Scientist: A glutamate sits beside a patch of leucines on the strands of our target, riboflavin kinase from an Actinomycetes bacterium. An 89-residue minibinder is modelled against that surface.

The target sequence is: MSNGLAEPIVSFLITGVVERGDQRGRTLGMPTANVAVARHAAFPDEGVYAGVVTLADRSRHCAAVSIGRRPTFYAEGFELCEAHLLDFEGDLYGQQIEVLLTHHLRGQTRFDGIDDLIQQMRDDCDLARRSVNIDFDADIE

The starting binder is: EKKFNPKDFPNPNSPEYKEFVKKITEDDLEVEFYEEDGVPIGYLLAKKDGKEQPLMIPVFAANPEDLDKEYYKKKLKELGKFYILKKKQ

Modelled complex:
């Protein structure tokens, strides 16, 4: 299945203000930026993706991104974009960010235990890091 | 108004996509904005030889009223140059 690189997709660009989520990523020591996205016909399928997050200061960070629904958000016509930024520390709440999805990692999976969830999140991050190039400007010159 | 479904976008791994990308340049890339149910959606498109091919899925905004279309037009073209045209290299 995986041979060290994720499958590239047609890219999605998502923008929005980071909102307070369920704090799962923060509780697990993994910073997460949560953005609610209005559902529409071009909405990406639910799943876990890799991509690049651009922060308000214009810095770029590789990310593993979960696209899914929450009962509250889904009932109101929104999906949740949960971006875990690799090699970043800090609180992004209230910041306008841009999330570019470039690779599909996997479909959504249910976990019975937190240890399996943590391990899958680590695997997602490793695959994202190997798959995404955040320094693309250096090669375009 | 034009409306693209996700299935209208090419698979980046297909031979047809790879051959198409070899033939386009940054001058063939354009960004167009459409509105679906009050939500502005920006598409990165390749326009070459009378054909129009969507290449990048649209801009999503949590607050559509604050969308700076000129900024995102430039942003999508920059991303297109990198993630689409760089695959030729």
């Amino acid at each position: 299945m995986s041979n060290g690189l994720a499958e590239p997709i047609v890219s999605f660009l998502i923008t929005g203000v980071v909102e307070r989520g369920d704090q799962r990523g923060r509780t697990l020591g993994m910073p997460t930026a949560n953005v609610a996205v209005a559902r529409h016909a071009a909405f990406p399928d639910e799943g876990v993706y890799a991509g690049v997050v651009t922060l308000a200061d214009r810095s770029r960070h590789c990310a593993a991104v979960s696209i899914g629904r929450r009962p509250t958000f889904y009932a109101e016509g929104f999906e949740l974009c949960e971006a875990h930024l690799l090699d970043f520390e800090g609180d992004l709440y209230g910041q306008q960010i841009e999330v570019l999805l470039t690779h599909h990692l996997r479909g959504q999976t249910r976990f019975d235990g937190i240890d399996d969830l943590i391990q899958q999140m680590r695997d997602d991050c490793d695959l994202a890091r190997r798959s995404v190039n955040i320094d693309f400007d250096a090669d375009i010159e | 108004e034009k409306k693209f479904n996700p299935k209208d976008f090419p698979n980046p791994n297909s031979p047809e996509y790879k051959e198409f990308v070899k033939k386009i340049t940054e001058d063939d890339l354009e960004v167009e904005f459409y509105e679906e149910d009050g939500v502005p959606i920006g598409y990165l498109l390749a326009k070459k030889d009378g054909k129009e091919q969507p290449l990048m899925i649209p801009v999503f905004a949590a607050n559509p009223e604050d969308l700076d279309k000129e900024y995102y037009k430039k942003k999508l073209k920059e991303l297109g140059k990198f993630y689409i045209l760089k695959k030729k290299q």

Colleague: All the structures and binding effects here come from computation, not measurement. Each trial is compared with the working design, the best binder so far.

Scientist: Is the interaction likely to be reinforced by L79F in the binder?

Colleague: No, it is likely left as is, so the working design stands. L79, on the binder's second helix, lies against target L13, L100 and F136. Phenylalanine keeps both leucines and trades F136 for target E98, while the pose shifts and binder V59 reaches target L13 and T15. The changes seem to balance out.

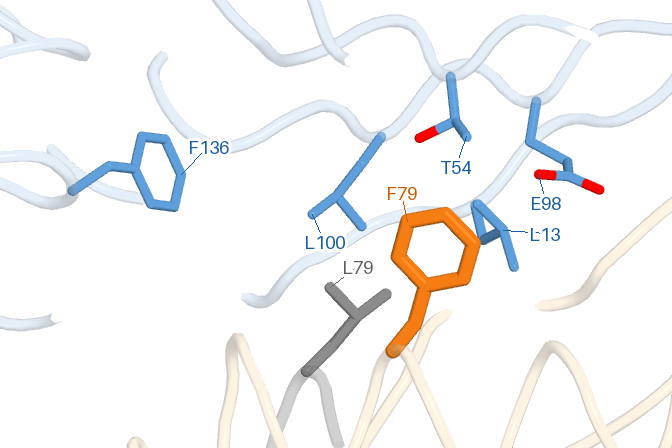
L79F, with the old side chain gray, the new one orange, and target residues including L13, E98, L100 and F136 blue. Here and below, any dashes link polar atoms that lie close in one sampled model; a bond that most other predictions lack is treated as absent in the text.

Scientist: Suppose F82K were introduced. What would happen to binding?

Colleague: Probably little change at all. F82, on the same helix, touches target F136 and I140. With lysine the pose shifts and only the I140 contact remains, which suggests the ring is dispensable in this design.

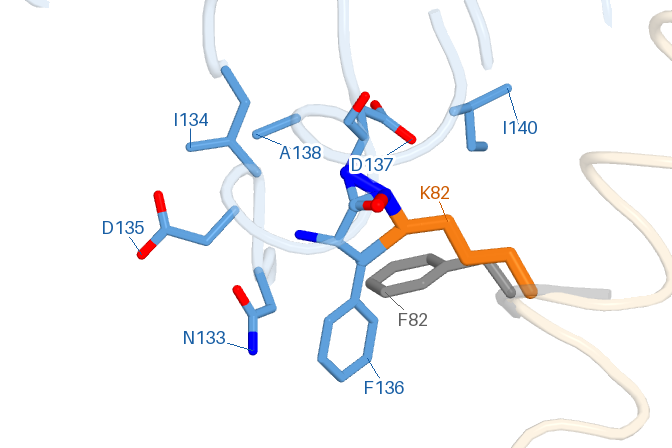
F82K beside target F136, D137 and I140.

Scientist: Do P58E and F60L together reduce how well the binder holds on?

Colleague: Yes, the predicted hold is greatly reduced. Binder P58, on the third strand, only grazes target L13, and F60, in the following loop, brushes target T15 and V37. The variant cannot be placed reliably on the target. Losing proline's rigidity or putting a charge near a leucine could hurt, but neither substitution can be singled out.

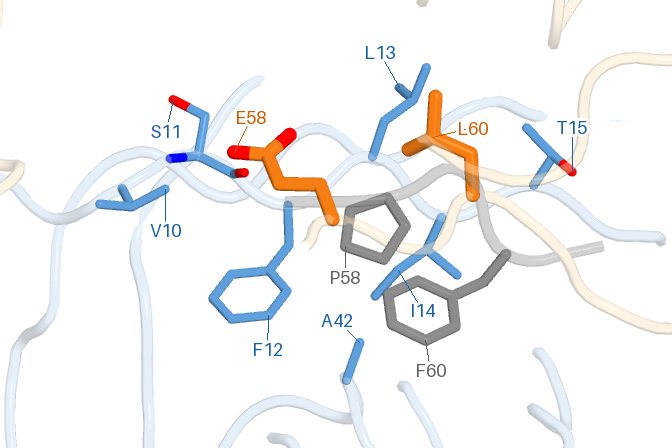
P58E and F60L laid onto the earlier design's pose, near target F12, L13 and T15.

Scientist: What happens to binding in the F60H variant?

Colleague: It likely stays put. Histidine skims target T15 and V37 just as phenylalanine does, and binder Y83 gains contact with target F136. So light a touch apparently accepts either ring.

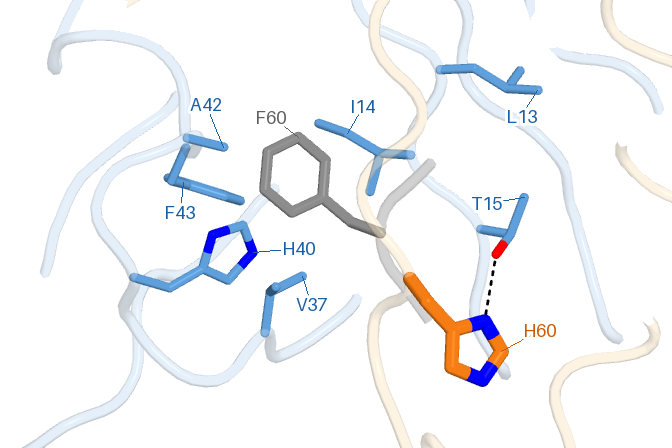
F60H with target T15, V37 and H40.

Scientist: Would you keep I57R or drop it?

Colleague: Either way, predicted binding doesn't shift, so isoleucine stays. On the binder's third strand, I57 rests against target V10 and F12 and forms a backbone hydrogen bond with target S11. Arginine loses V10 but keeps the rest, while binder K2 and V59 pick up target A41 and L13, respectively. The backbone pairing may matter more than the side chain.

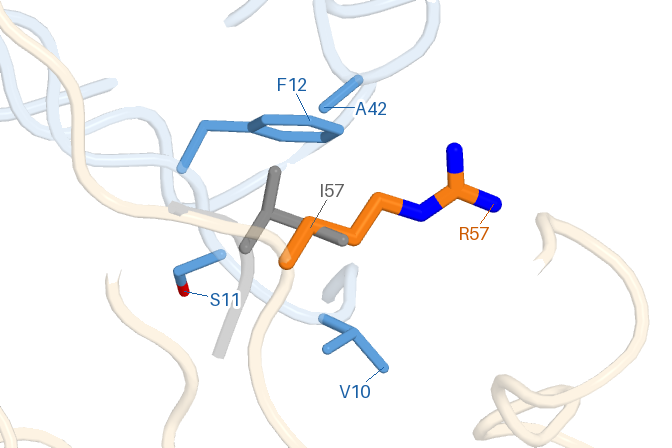
I57R with target V10, S11 and F12.

Scientist: Does N5D favour binding or disfavour it?

Colleague: It is predicted to favour it, and joins the working design. Neither asparagine nor aspartate at this binder loop position makes a lasting target contact, so contacts don't explain the gain. An effect on loop shape or overall charge is possible.

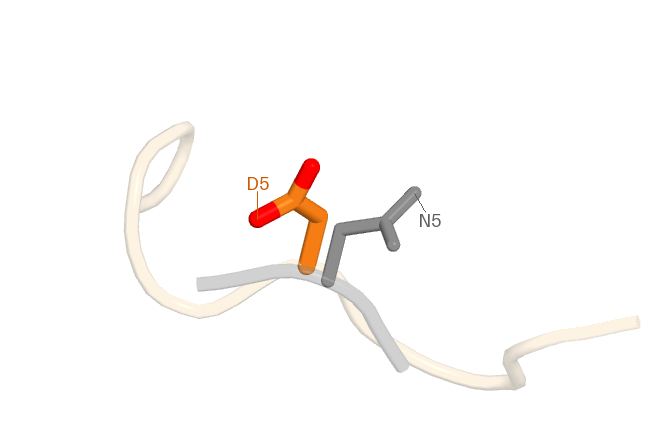
N5D, with no target residue near enough to draw.

Scientist: Is K75Y likely to reinforce the interaction?

Colleague: No, it likely undermines it severely. K75, on the binder's second helix, lies against target E98 and forms a salt bridge with it. The tyrosine variant has no dependable pose. A bulky neutral ring cannot replace lysine's positive charge, so the lost pairing is a plausible cause.

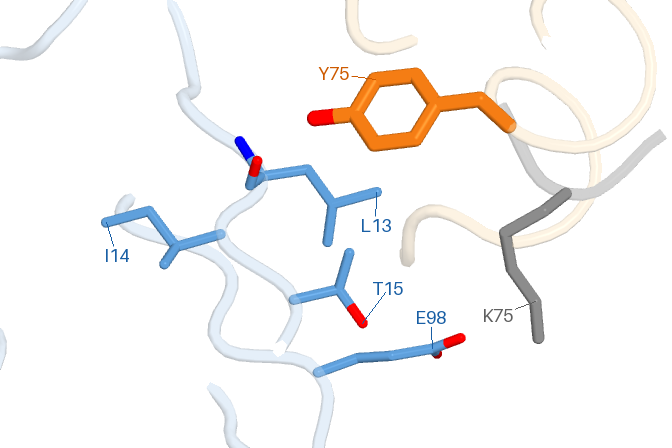
K75Y laid onto the earlier design's pose, near target L13, T15 and E98.

Scientist: Suppose the binder carried Q89R. What would binding do?

Colleague: It would probably change very little. This is the binder's C-terminal residue, and neither glutamine nor arginine engages the target steadily.

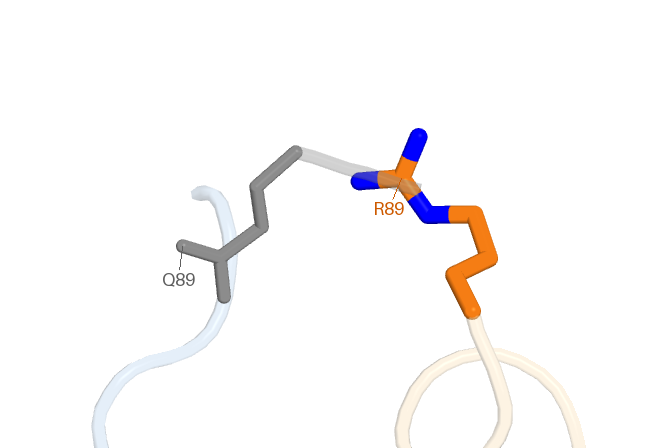
Q89R, with the old binder laid onto the new pose and no target residue close enough to show.

Scientist: Does combining I57V and F82K loosen the hold?

Colleague: No, the modelled hold is about the same, and neither is adopted in this trial. Valine still touches target V10 and F12 and keeps the backbone bond to S11, but loses the one to L13, which now pairs with binder P58. Lysine gives up target I140, lies against F136 and D137, and hydrogen-bonds to the F136 backbone. Gains may offset losses.

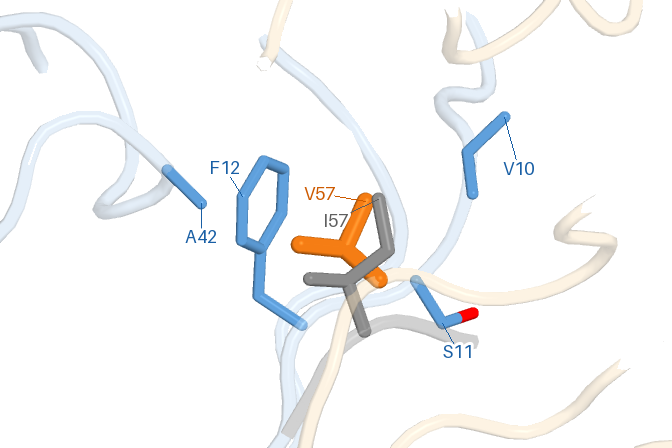
I57V with target V10, S11 and F12.

Scientist: What happens with L79F now that the binder carries N5D?

Colleague: Binding likely goes down. Here leucine contacts target L13, whereas phenylalanine contacts target L100, and binder M56 loses its own contact with L100. The ring may compete with methionine in this pose. The same substitution is neutral in the starting design, so its cost seems to depend on context.

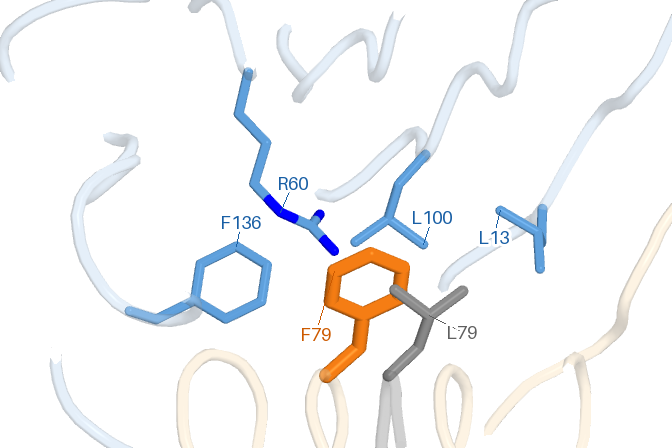
L79F among target L13, R60, L100 and F136.

Scientist: Would you keep or drop Y71E?

Colleague: Drop it; predicted binding suffers. Y71, on the binder's second helix, hydrogen-bonds to target E98, while glutamate finds no stable partner. Binder Y72 also loses target T15, and binder F82 loses target I140. A carboxylate cannot donate tyrosine's hydrogen bond and probably repels E98.

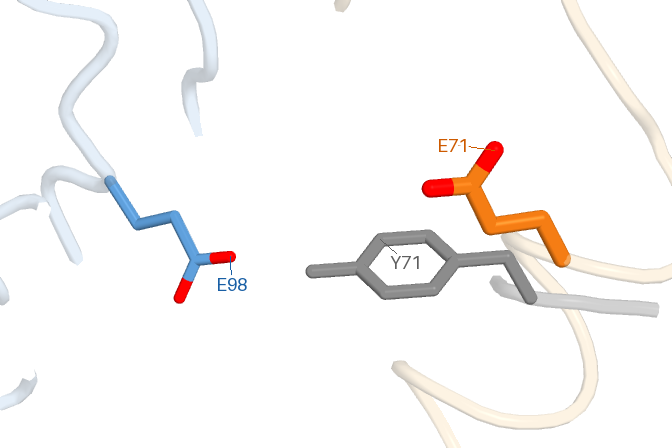
Y71E beside target E98.

Scientist: Does I41Y favour binding or disfavour it?

Colleague: It favours it in the predictions and is carried forward. On the binder's second strand, isoleucine hardly reaches target H40, whereas tyrosine settles against it. The longer, flat side chain probably offers the histidine ring a better surface.

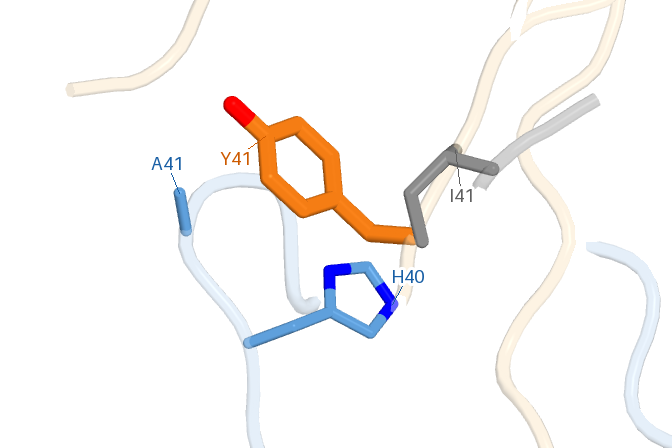
I41Y with target H40 and A41.

Scientist: Is the interaction likely to be reinforced by P54V with I57V?

Colleague: Yes, likely reinforced, and both enter the working design. Position 54, on the binder's third strand, only brushes target V10 before and after. V57 keeps the backbone bonds to target S11 and L13 and the contacts with F12 and A42, but releases V10, which binder F9 and P10 now cover. Other contacts go, including a salt bridge from binder K7 to target D45. Repacking around V10 may help, but neither substitution can take the credit alone.

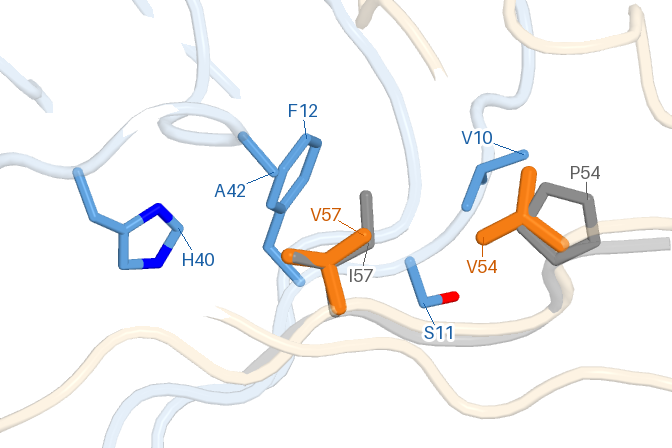
P54V and I57V with target V10, S11, F12 and A42.

Scientist: Suppose K2R were introduced. How would binding respond?

Colleague: Probably hardly at all. K2, near the binder's N terminus, touches target A41 and hydrogen-bonds to its backbone. Arginine merely grazes it, while binder K86 gains a bond to the backbone of target D135. The lost bond seems minor or compensated.

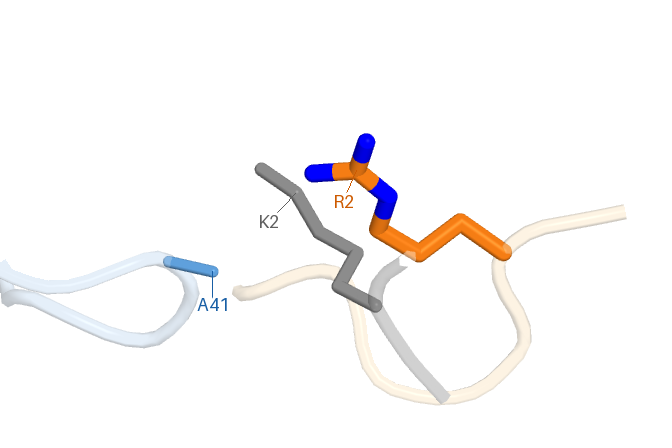
K2R near target A41, with the old binder laid onto the new pose.

Scientist: Do N13M and M56L reduce the binder's hold?

Colleague: Yes, the hold is expected to weaken. Binder loop position 13 touches target P8 with either side chain. M56, on the third strand, spans target S11, L13 and L100, but leucine reaches only S11. Methionine's longer, flexible chain may suit that leucine patch, although this trial doesn't separate the two substitutions.

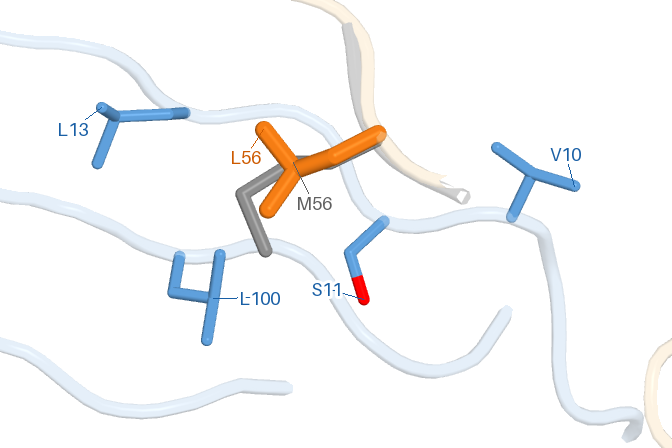
M56L with target S11, L13 and L100.

Scientist: What happens to binding with Y43I plus F82K?

Colleague: It likely drops sharply. Y43, on the binder's second strand, rests on target A42, while isoleucine makes no lasting contact. K82 loses target I140 but adds a salt bridge to D139. Despite some new contacts elsewhere, binder P58 loses its hydrogen bond to target H40, and binder V59 leaves target F12 and I14. The earlier neutral results with F82K point toward Y43I, but the working design has changed since, so that is an inference.

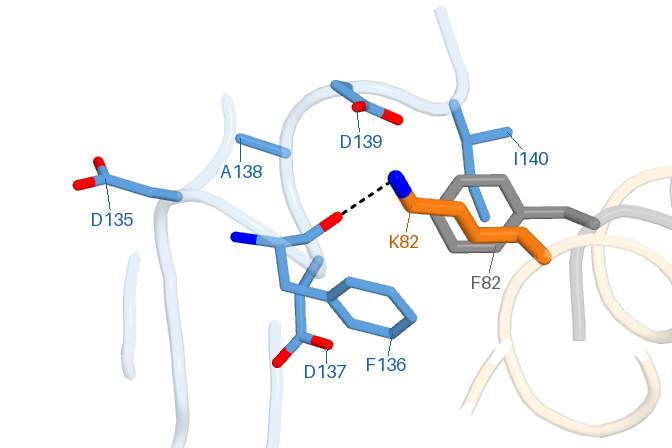
F82K with target F136, D139 and I140.

Scientist: Is P64K one to keep or drop?

Colleague: Keep it; computed binding improves, so it joins the working design. Neither residue at this binder loop position touches the target steadily. Elsewhere, binder F82 gains target R60 and binder Y83 gains target V52 and L100, while contacts with target P44 and T15 are lost. Removing proline may free the loop and let the second helix sit better.

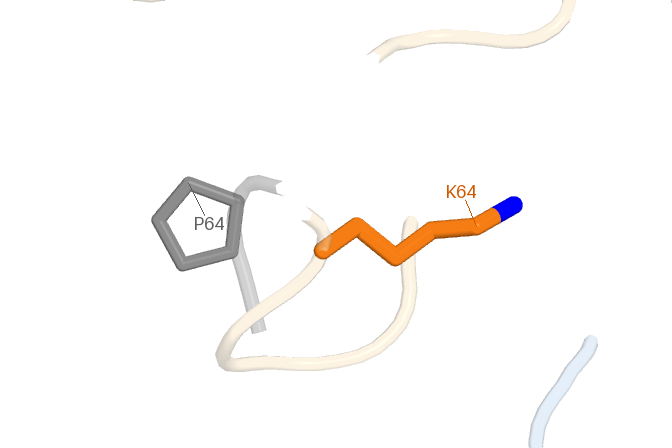
P64K, with no target residue within drawing distance.

Scientist: Does K86Y favour binding or disfavour it?

Colleague: It is predicted to disfavour it strongly. Both side chains, just past the binder's second helix, touch target F136, so the local contact doesn't explain it. Farther away, binder P58 and F60 lose target H40 and binder E36 loses target A41, while new hydrogen bonds form to target T15 and E19. Slipping away from the H40 loop may be the cost.

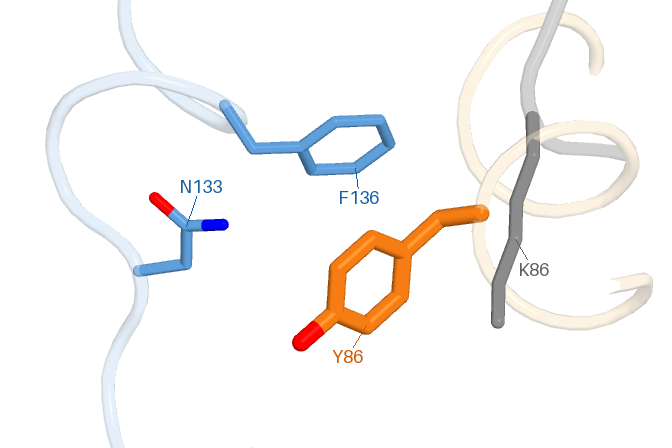
K86Y near target N133 and F136, with the old binder laid onto the new pose.

Scientist: Which design comes out best overall?

Colleague: The one carrying N5D, I41Y, P54V, I57V and P64K. It is predicted to bind far better than the start, and its interface is modelled with confidence.

Its sequence is: EKKFDPKDFPNPNSPEYKEFVKKITEDDLEVEFYEEDGVPYGYLLAKKDGKEQVLMVPVFAANKEDLDKEYYKKKLKELGKFYILKKKQ

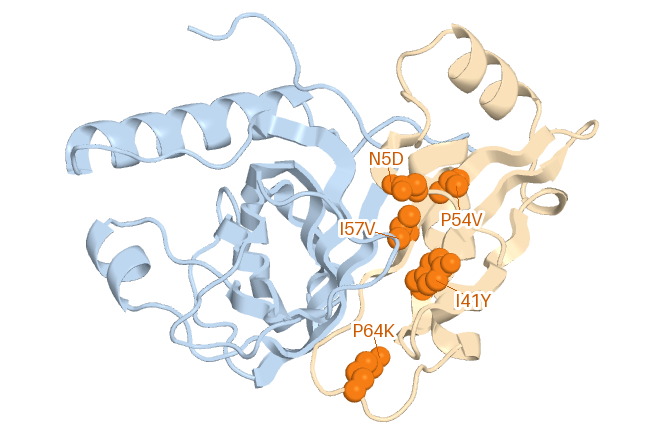
The whole final complex, with the target pale blue, the binder pale orange and the side chains that differ from the start as orange spheres.

Scientist: So what does this target want from a binder?

Colleague: The predictions favour a strand that pairs its backbone with target S11 and L13, through binder V57 and V59. Position 57 tolerates several side chains, while nonpolar V59 sits among target F12, I14, V37 and F43. They also favour close contact with the target's loop from H40 to A42, with tyrosine at binder 41 and probably at 43. Target E98 is best met by a positive charge at binder 75 and a hydrogen-bond donor at 71. Over target L13 and L100, the predictions lean toward flexible methionine at binder 56 and leucine at 79.

They argue against an acid facing E98, tyrosine at binder 75 or 86, and the pairs P58E with F60L, N13M with M56L, and Y43I with F82K. Away from the interface, they favour aspartate at binder 5 and lysine at 64, so loops with no steady target contact deserve attention too.